Engineer: The target is the methionine sulfoxide reductase MsrA from Mycoplasmoidaceae, and the binder is a nanobody.

Target: MGMIVIGGGCFWGVQHLIRDISGVYHTTVGYANANENRPITYSQVCSGTTGAVEVVEVFYNKKILPLERLLNIVFQHVDPTTLNQQGNDKGSQYRSGVYFTDINDLPKITQFLKNLQHQYNQPIVTEVEHLRNYFLAEEYHQNYLIKNPNGYCHIKF

Starting design: QVQLVESGGGLVQAGDSLRLSCAASGLRHKPRYLGWFRQAPGREREFVASIINPTSTRYGTDSVKGRFAISRDNAKNTMYLQMNSLKPEDTAVYYCAAHVRLTGGGFKDYWGQGTQVTVSS

Predicted starting complex, target first:
Amino acid sequence: MGMIVIGGGCFWGVQHLIRDISGVYHTTVGYANANENRPITYSQVCSGTTGAVEVVEVFYNKKILPLERLLNIVFQHVDPTTLNQQGNDKGSQYRSGVYFTDINDLPKITQFLKNLQHQYNQPIVTEVEHLRNYFLAEEYHQNYLIKNPNGYCHIKF
Amino acid sequence: QVQLVESGGGLVQAGDSLRLSCAASGLRHKPRYLGWFRQAPGREREFVASIINPTSTRYGTDSVKGRFAISRDNAKNTMYLQMNSLKPEDTAVYYCAAHVRLTGGGFKDYWGQGTQVTVSS
């Protein structure tokens, strides 16, 4: 069983992209790597004062869905070269990132991004960090595009 | 130190119900993820259901959706799988798994030893 945390813009769209990928067991949306290790709200994150990223927590089958394949699917839809924004969503919470808890994932992530760089003339700025903290987002945000099929999504399906 | 122990398996008839339990011990933190998996003889281990919190649950296949219900009781450090309308194809060893924060940082996966469920036609 694998676990990885991924930021790629508004977490409504990123969760919708990931949740039904073959080999994904479960996803949640939340706020990762805030400056302070205490619970934070959507409003606080949107203020830009928390340092947190909007992310998707992903539990998956490593044999069916190798980490590199999961990352490839995500980064077909996420621009890794834009700092503190994704599409029309501007703010540090929308920065792209891959946050790991298993140190053995780090070389796989860095090699993936190294290979991905060949597709871009601009430097990849996607964060690669150890997951320091994770705060589950409010229930309203969980599986938002299932509950609200016509809702905002920065990802074209 | 962390141990997961399944119980509640047995031999039942098609159409019956069973409730599996997964008791966790040695935990310092609530697991981020709890799940049920099953393995029939000669088959790969299959995802059945998972829970992160009472409103965040996931089911593996359409065949178990609507028949099985996962829940957890944090006070007892116990996860449950209610299995209704059991079918012979549900026959398997059922395993619980947890993704748990370790003291001093990091995470680890733990697996139980499994409990046998046999559904006769």

How does it sit?

Analyst: It lies across target strands carrying M3, Y25, H26, E57 and F59. CDR1 reaches E57 and F59, CDR2 surrounds H26, framework phenylalanines cover Y25, and CDR3 meets M1, M3 and T101. Numbering is sequential along each chain, without an antibody scheme. All structures and outcomes here are computed, not measured.

Engineer: What does I52->M do in CDR2?

Analyst: The isoleucine rests against target H26, T28 and F59. Predicted binding is unchanged, so the starting design remains the current lead. Methionine trades T28 for E57, apparently an even exchange.

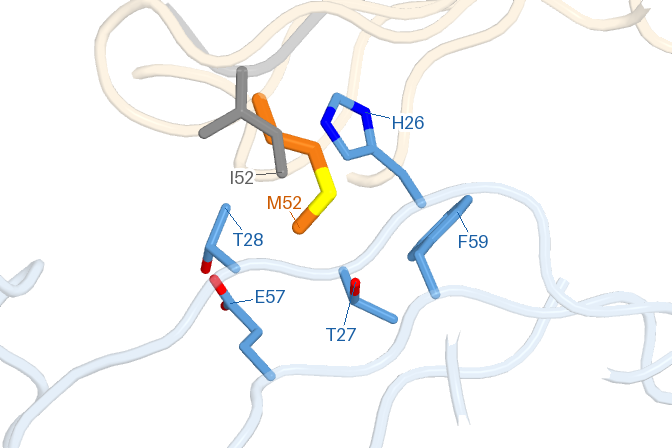
I52->M near target H26, T28, E57 and F59, with the old side chain gray, the new one orange and the target blue. These views use one predicted model apiece and draw its polar contacts as dashes; some don't hold up in repeat predictions, and the text doesn't count them.

Engineer: And Y33->F, I52->V and G106->D together?

Analyst: Y33 in CDR1 contacts target M1, H26 and F59, I52 sits as before, and G106 in CDR3 has no lasting contact. This is a large predicted gain and becomes the current lead. F33 keeps M1 and F59, V52 keeps isoleucine's partners, and D106 finds no steady partner. Binder R58 and D109 gain hydrogen bonds to the target backbone. Trimmed side chains may seat better, but no mutation can be credited alone.

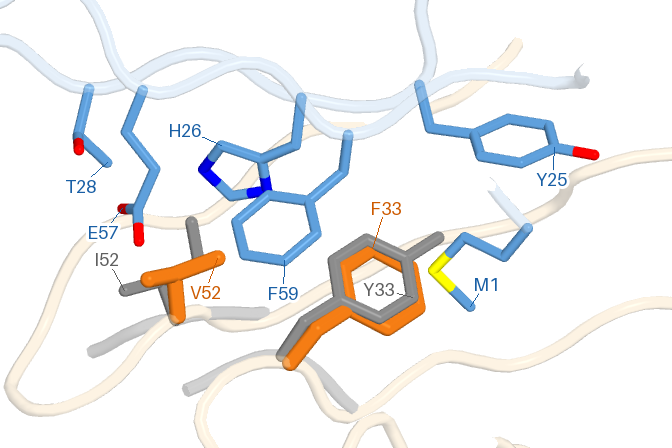
Y33->F and I52->V beside target M1, H26, T28 and F59.

Engineer: What about V52->W, S56->R and R58->L, all in CDR2?

Analyst: All three original residues touch target H26. R58 also forms a salt bridge with D20 and hydrogen-bonds to the backbone of R19 and Y25. Predicted binding is sharply reduced, and no reliable pose emerges. Crowding around H26 is plausible, though the mutations cannot be separated.

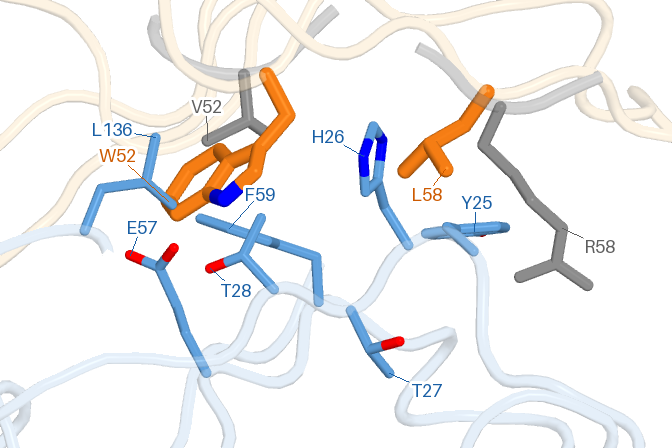
V52->W and R58->L overlaid on the earlier pose, near target Y25, H26 and F59.

Engineer: In CDR3, F107 leans on target T101. How does F107->L fare?

Analyst: It is expected to be a weaker binder. Leucine reaches both T101 and M3, so the contacts don't explain the loss; perhaps a flat ring fits better.

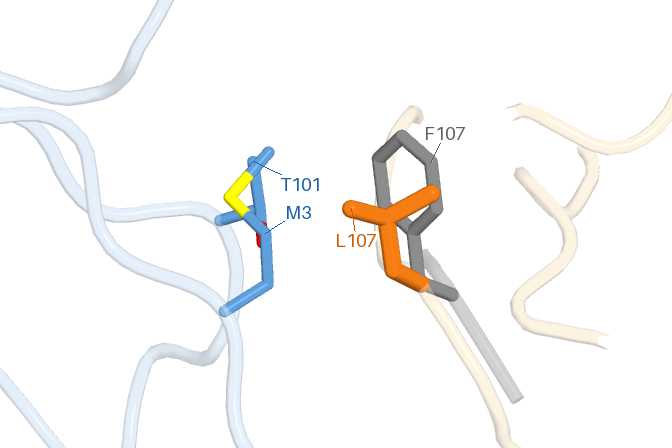
F107->L with target M3 and T101.

Engineer: T57 in CDR2 only grazes target H26. What happens with T57->P?

Analyst: A predicted loss. Proline also grazes H26, but neighbouring S56 loses its hydrogen bond to that residue, and R58 loses its bond to target Y25. Proline's restricted backbone may shift both neighbours.

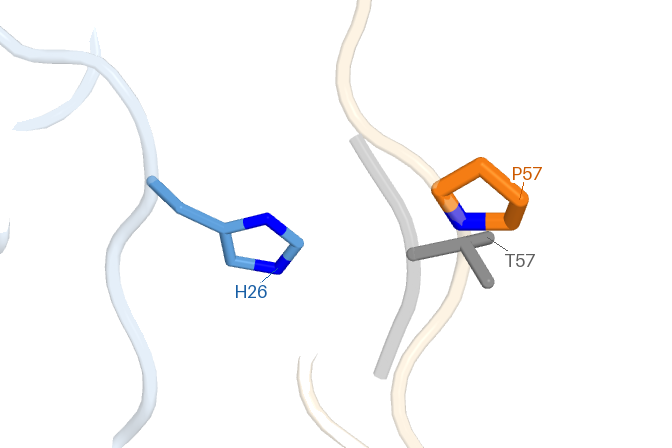
T57->P beside target H26.

Engineer: And H99->L, where the CDR3 histidine meets target M3 and F59?

Analyst: Predicted binding is improved, making this the current lead. Leucine keeps both and adds M1, while binder D106 gains a hydrogen bond to target H130. These methionines and the phenylalanine probably prefer a nonpolar neighbour.

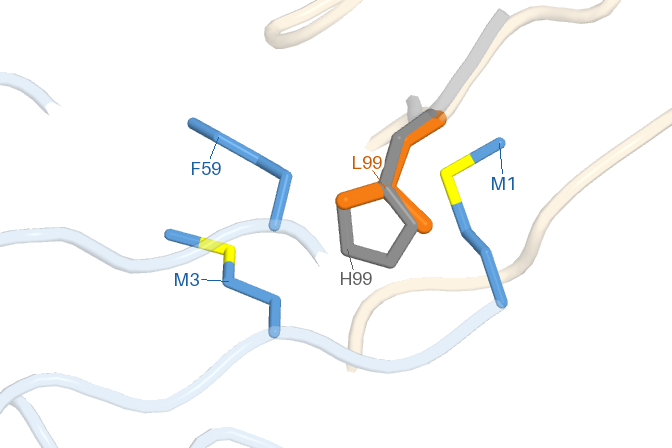
H99->L among target M1, M3 and F59.

Engineer: What if that leucine, touching all three, changes again with L99->I?

Analyst: That brings another predicted gain and takes over as the current lead. Isoleucine has the same partners, but binder R101 now hydrogen-bonds to the backbone of target R132, and framework W111 reaches M1. Branching nearer the backbone may position CDR3 better.

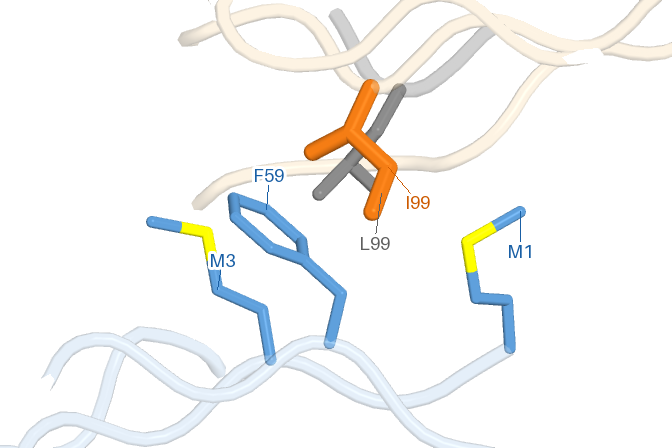
L99->I among target M1, M3 and F59.

Engineer: How about F107->S?

Analyst: In the current lead, F107 presses against target M3 and T101 and shares a backbone hydrogen bond with T101. Predicted binding is reduced. Serine keeps that bond and adds another to T101, but loses the packing, which a polar contact seemingly cannot replace.

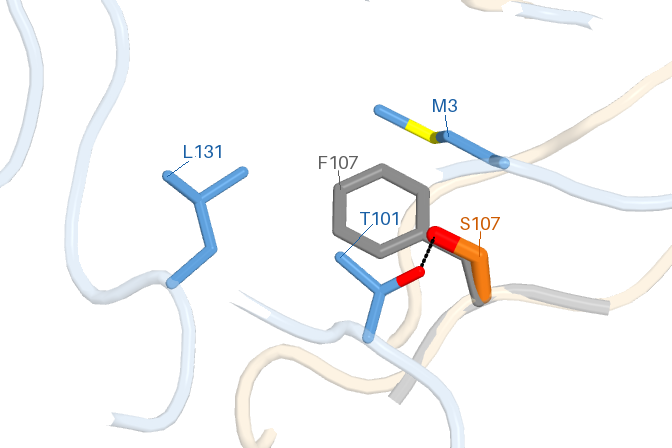
F107->S near target M3, T101 and L131.

Engineer: Binder R101 in CDR3 bonds to the backbone of target R132. What does R101->V do?

Analyst: The predicted loss is large. Valine contacts target M3 instead, and binder D106 loses its hold on target D102 and I103. The long arginine may help organise the loop beyond making its own bond.

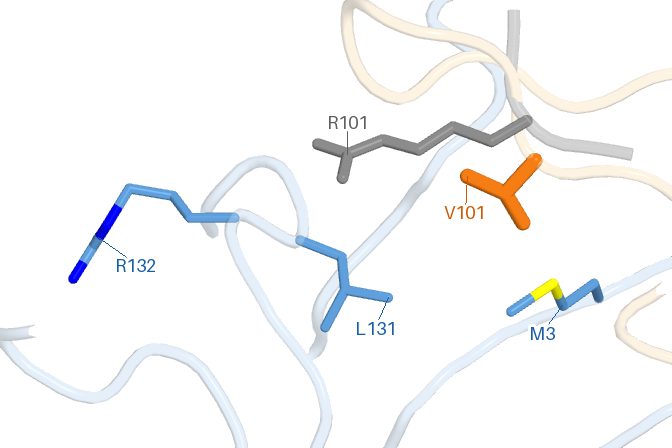
R101->V near target M3, L131 and R132.

Engineer: And R32->S in CDR1?

Analyst: R32 forms a salt bridge with target E57 and lies against F59 and Y134. The design is expected to be a much weaker binder. Serine merely brushes F59, and binder V52 and I99 each lose a contact. Both arginine's charge and its reach probably matter.

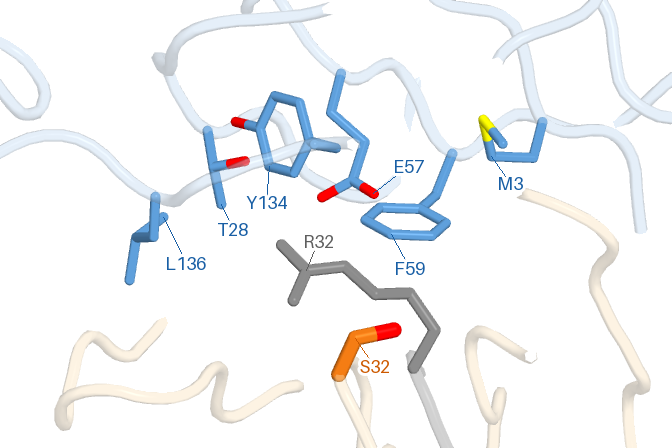
R32->S near target E57, F59 and Y134.

Engineer: What does F107->L do in the current lead, where the phenylalanine contacts target M3 and T101?

Analyst: Here predicted binding is greatly reduced. Leucine touches both, but the backbone bond to T101 disappears, as do contacts in CDR1 and CDR2. The ring may help set the whole binder's angle.

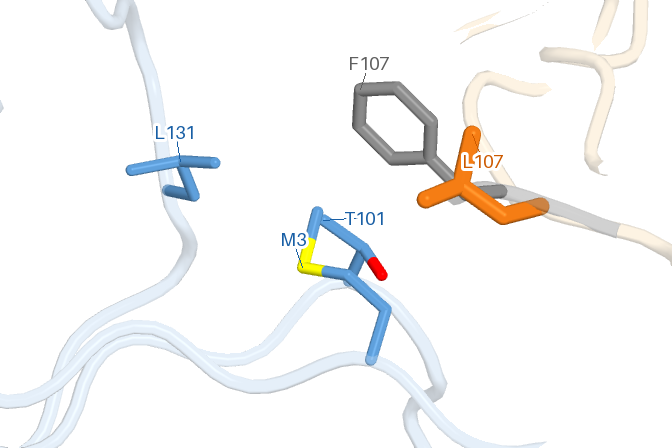
F107->L near target M3, T101 and L131.

Engineer: G105 in CDR3 hardly reaches target H130. How about G105->Q?

Analyst: Predicted binding holds level, and the current lead stays. Q105 rests on H130 and adds a backbone hydrogen bond, while binder R101 loses its bond to target R132. These may cancel.

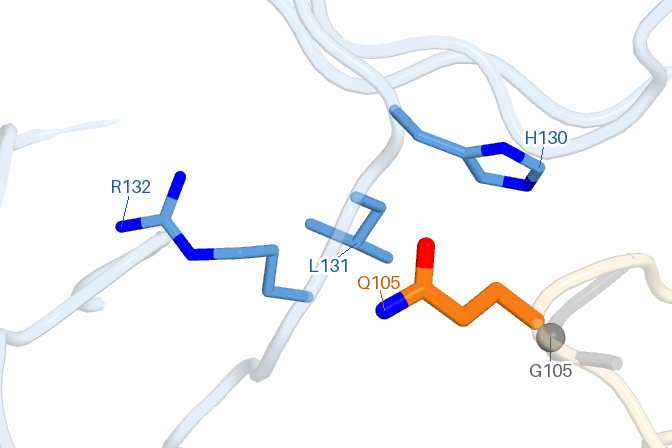
G105->Q near target H130, L131 and R132.

Engineer: And next door, D106->Y?

Analyst: D106 touches target T101 and the like-charged D102, and hydrogen-bonds to H130 and the I103 backbone. There is no predicted change, so it isn't kept. Tyrosine spreads over those residues and target F100, perhaps replacing hydrogen bonds with packing. Binder R101 again loses its bond, so that alone seems unlikely to explain the R101->V result.

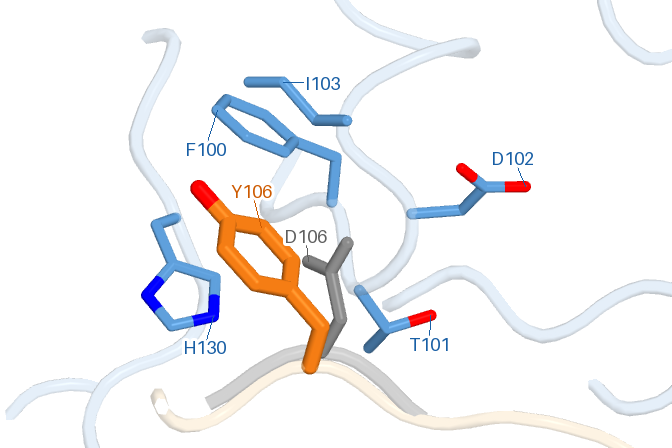
D106->Y against target F100, T101, D102, I103 and H130.

Engineer: What about P54->G and S56->P in CDR2, with F107->S?

Analyst: P54 contacts target L136, S56 hydrogen-bonds to H26, and F107 lies on M3 and T101. The combination gives a predicted loss. G54 only skims L136 and Q142, P56 bonds to H26 through its backbone, and S107 again trades packing for a hydrogen bond. F107->S was unfavorable alone, so the other mutations' effects remain unclear.

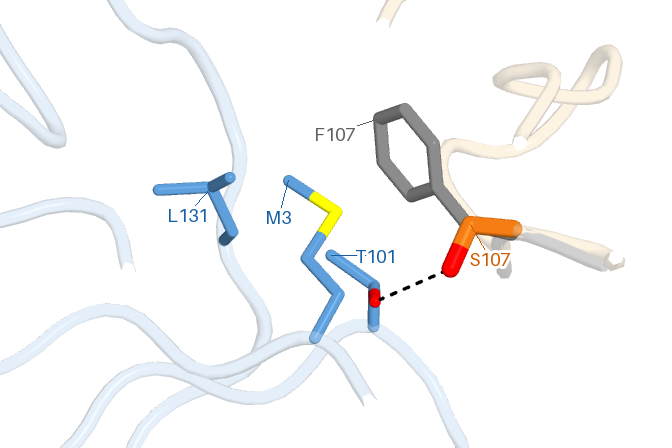
F107->S beside target M3, T101 and L131.

Engineer: R58 in CDR2 contacts target R19, D20, Y25 and H26. What does R58->Q do?

Analyst: Predicted binding is about the same, leaving the current lead in place. Glutamine retains only the H26 contact. The lost salt bridge and hydrogen bonds may be worth little, or be offset by relieving repulsion from target R19.

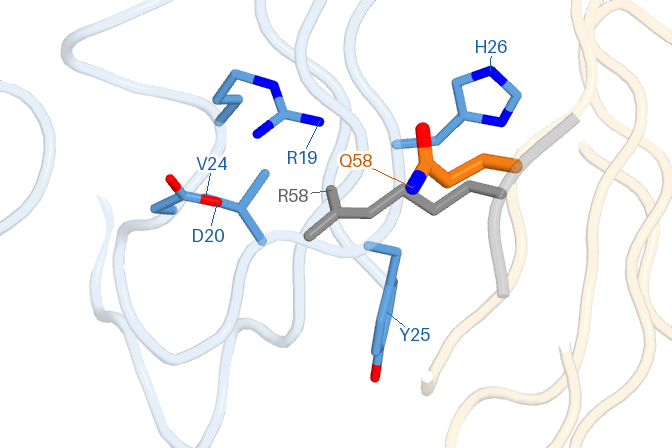
R58->Q near target R19, D20, Y25 and H26.

Engineer: And S50->K and V52->H in CDR2, with G105->Y?

Analyst: S50 hydrogen-bonds to target H26, V52 contacts H26, T28 and F59, and G105 grazes H130. The result is a large predicted loss, with no dependable pose. Larger residues may crowd H26, but no single mutation can be blamed.

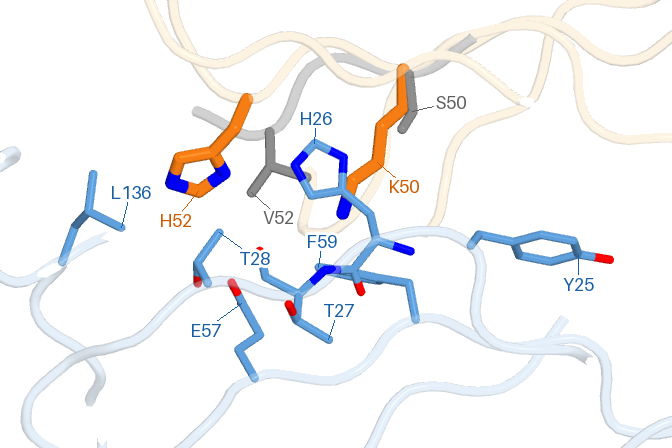
V52->H and S50->K overlaid on the earlier pose, near target H26, T28 and F59.

Engineer: Which design is best overall?

Analyst: The one carrying Y33->F, I52->V, G106->D and H99->I, reached through leucine. It has a confidently modelled interface and is expected to be a much stronger binder than the start.

Final design: QVQLVESGGGLVQAGDSLRLSCAASGLRHKPRFLGWFRQAPGREREFVASIVNPTSTRYGTDSVKGRFAISRDNAKNTMYLQMNSLKPEDTAVYYCAAIVRLTGGDFKDYWGQGTQVTVSS

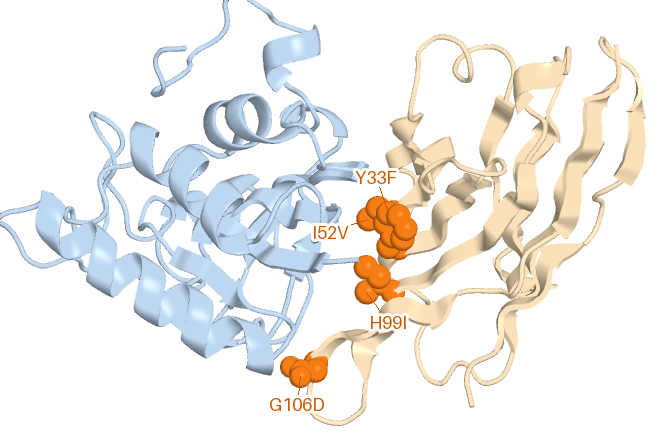
The final complex, with the target pale blue, the binder pale orange and the changed side chains as orange spheres.

Engineer: So what does this target want?

Analyst: The predictions favor nonpolar residues against target M1, M3 and F59, especially isoleucine at binder position 99. They favor arginine at binder 32 for target E57, arginine at binder 101 near target R132, and phenylalanine at binder 107 against target M3 and T101. Around target H26, the best design keeps small polar residues at binder 50 and 56 and a modest aliphatic one at 52. Binder positions 58, 105 and 106 tolerate the single substitutions tried. The predictions argue against shrinking binder 32, 101 or 107, placing proline at 57, or combining bulky replacements around target H26.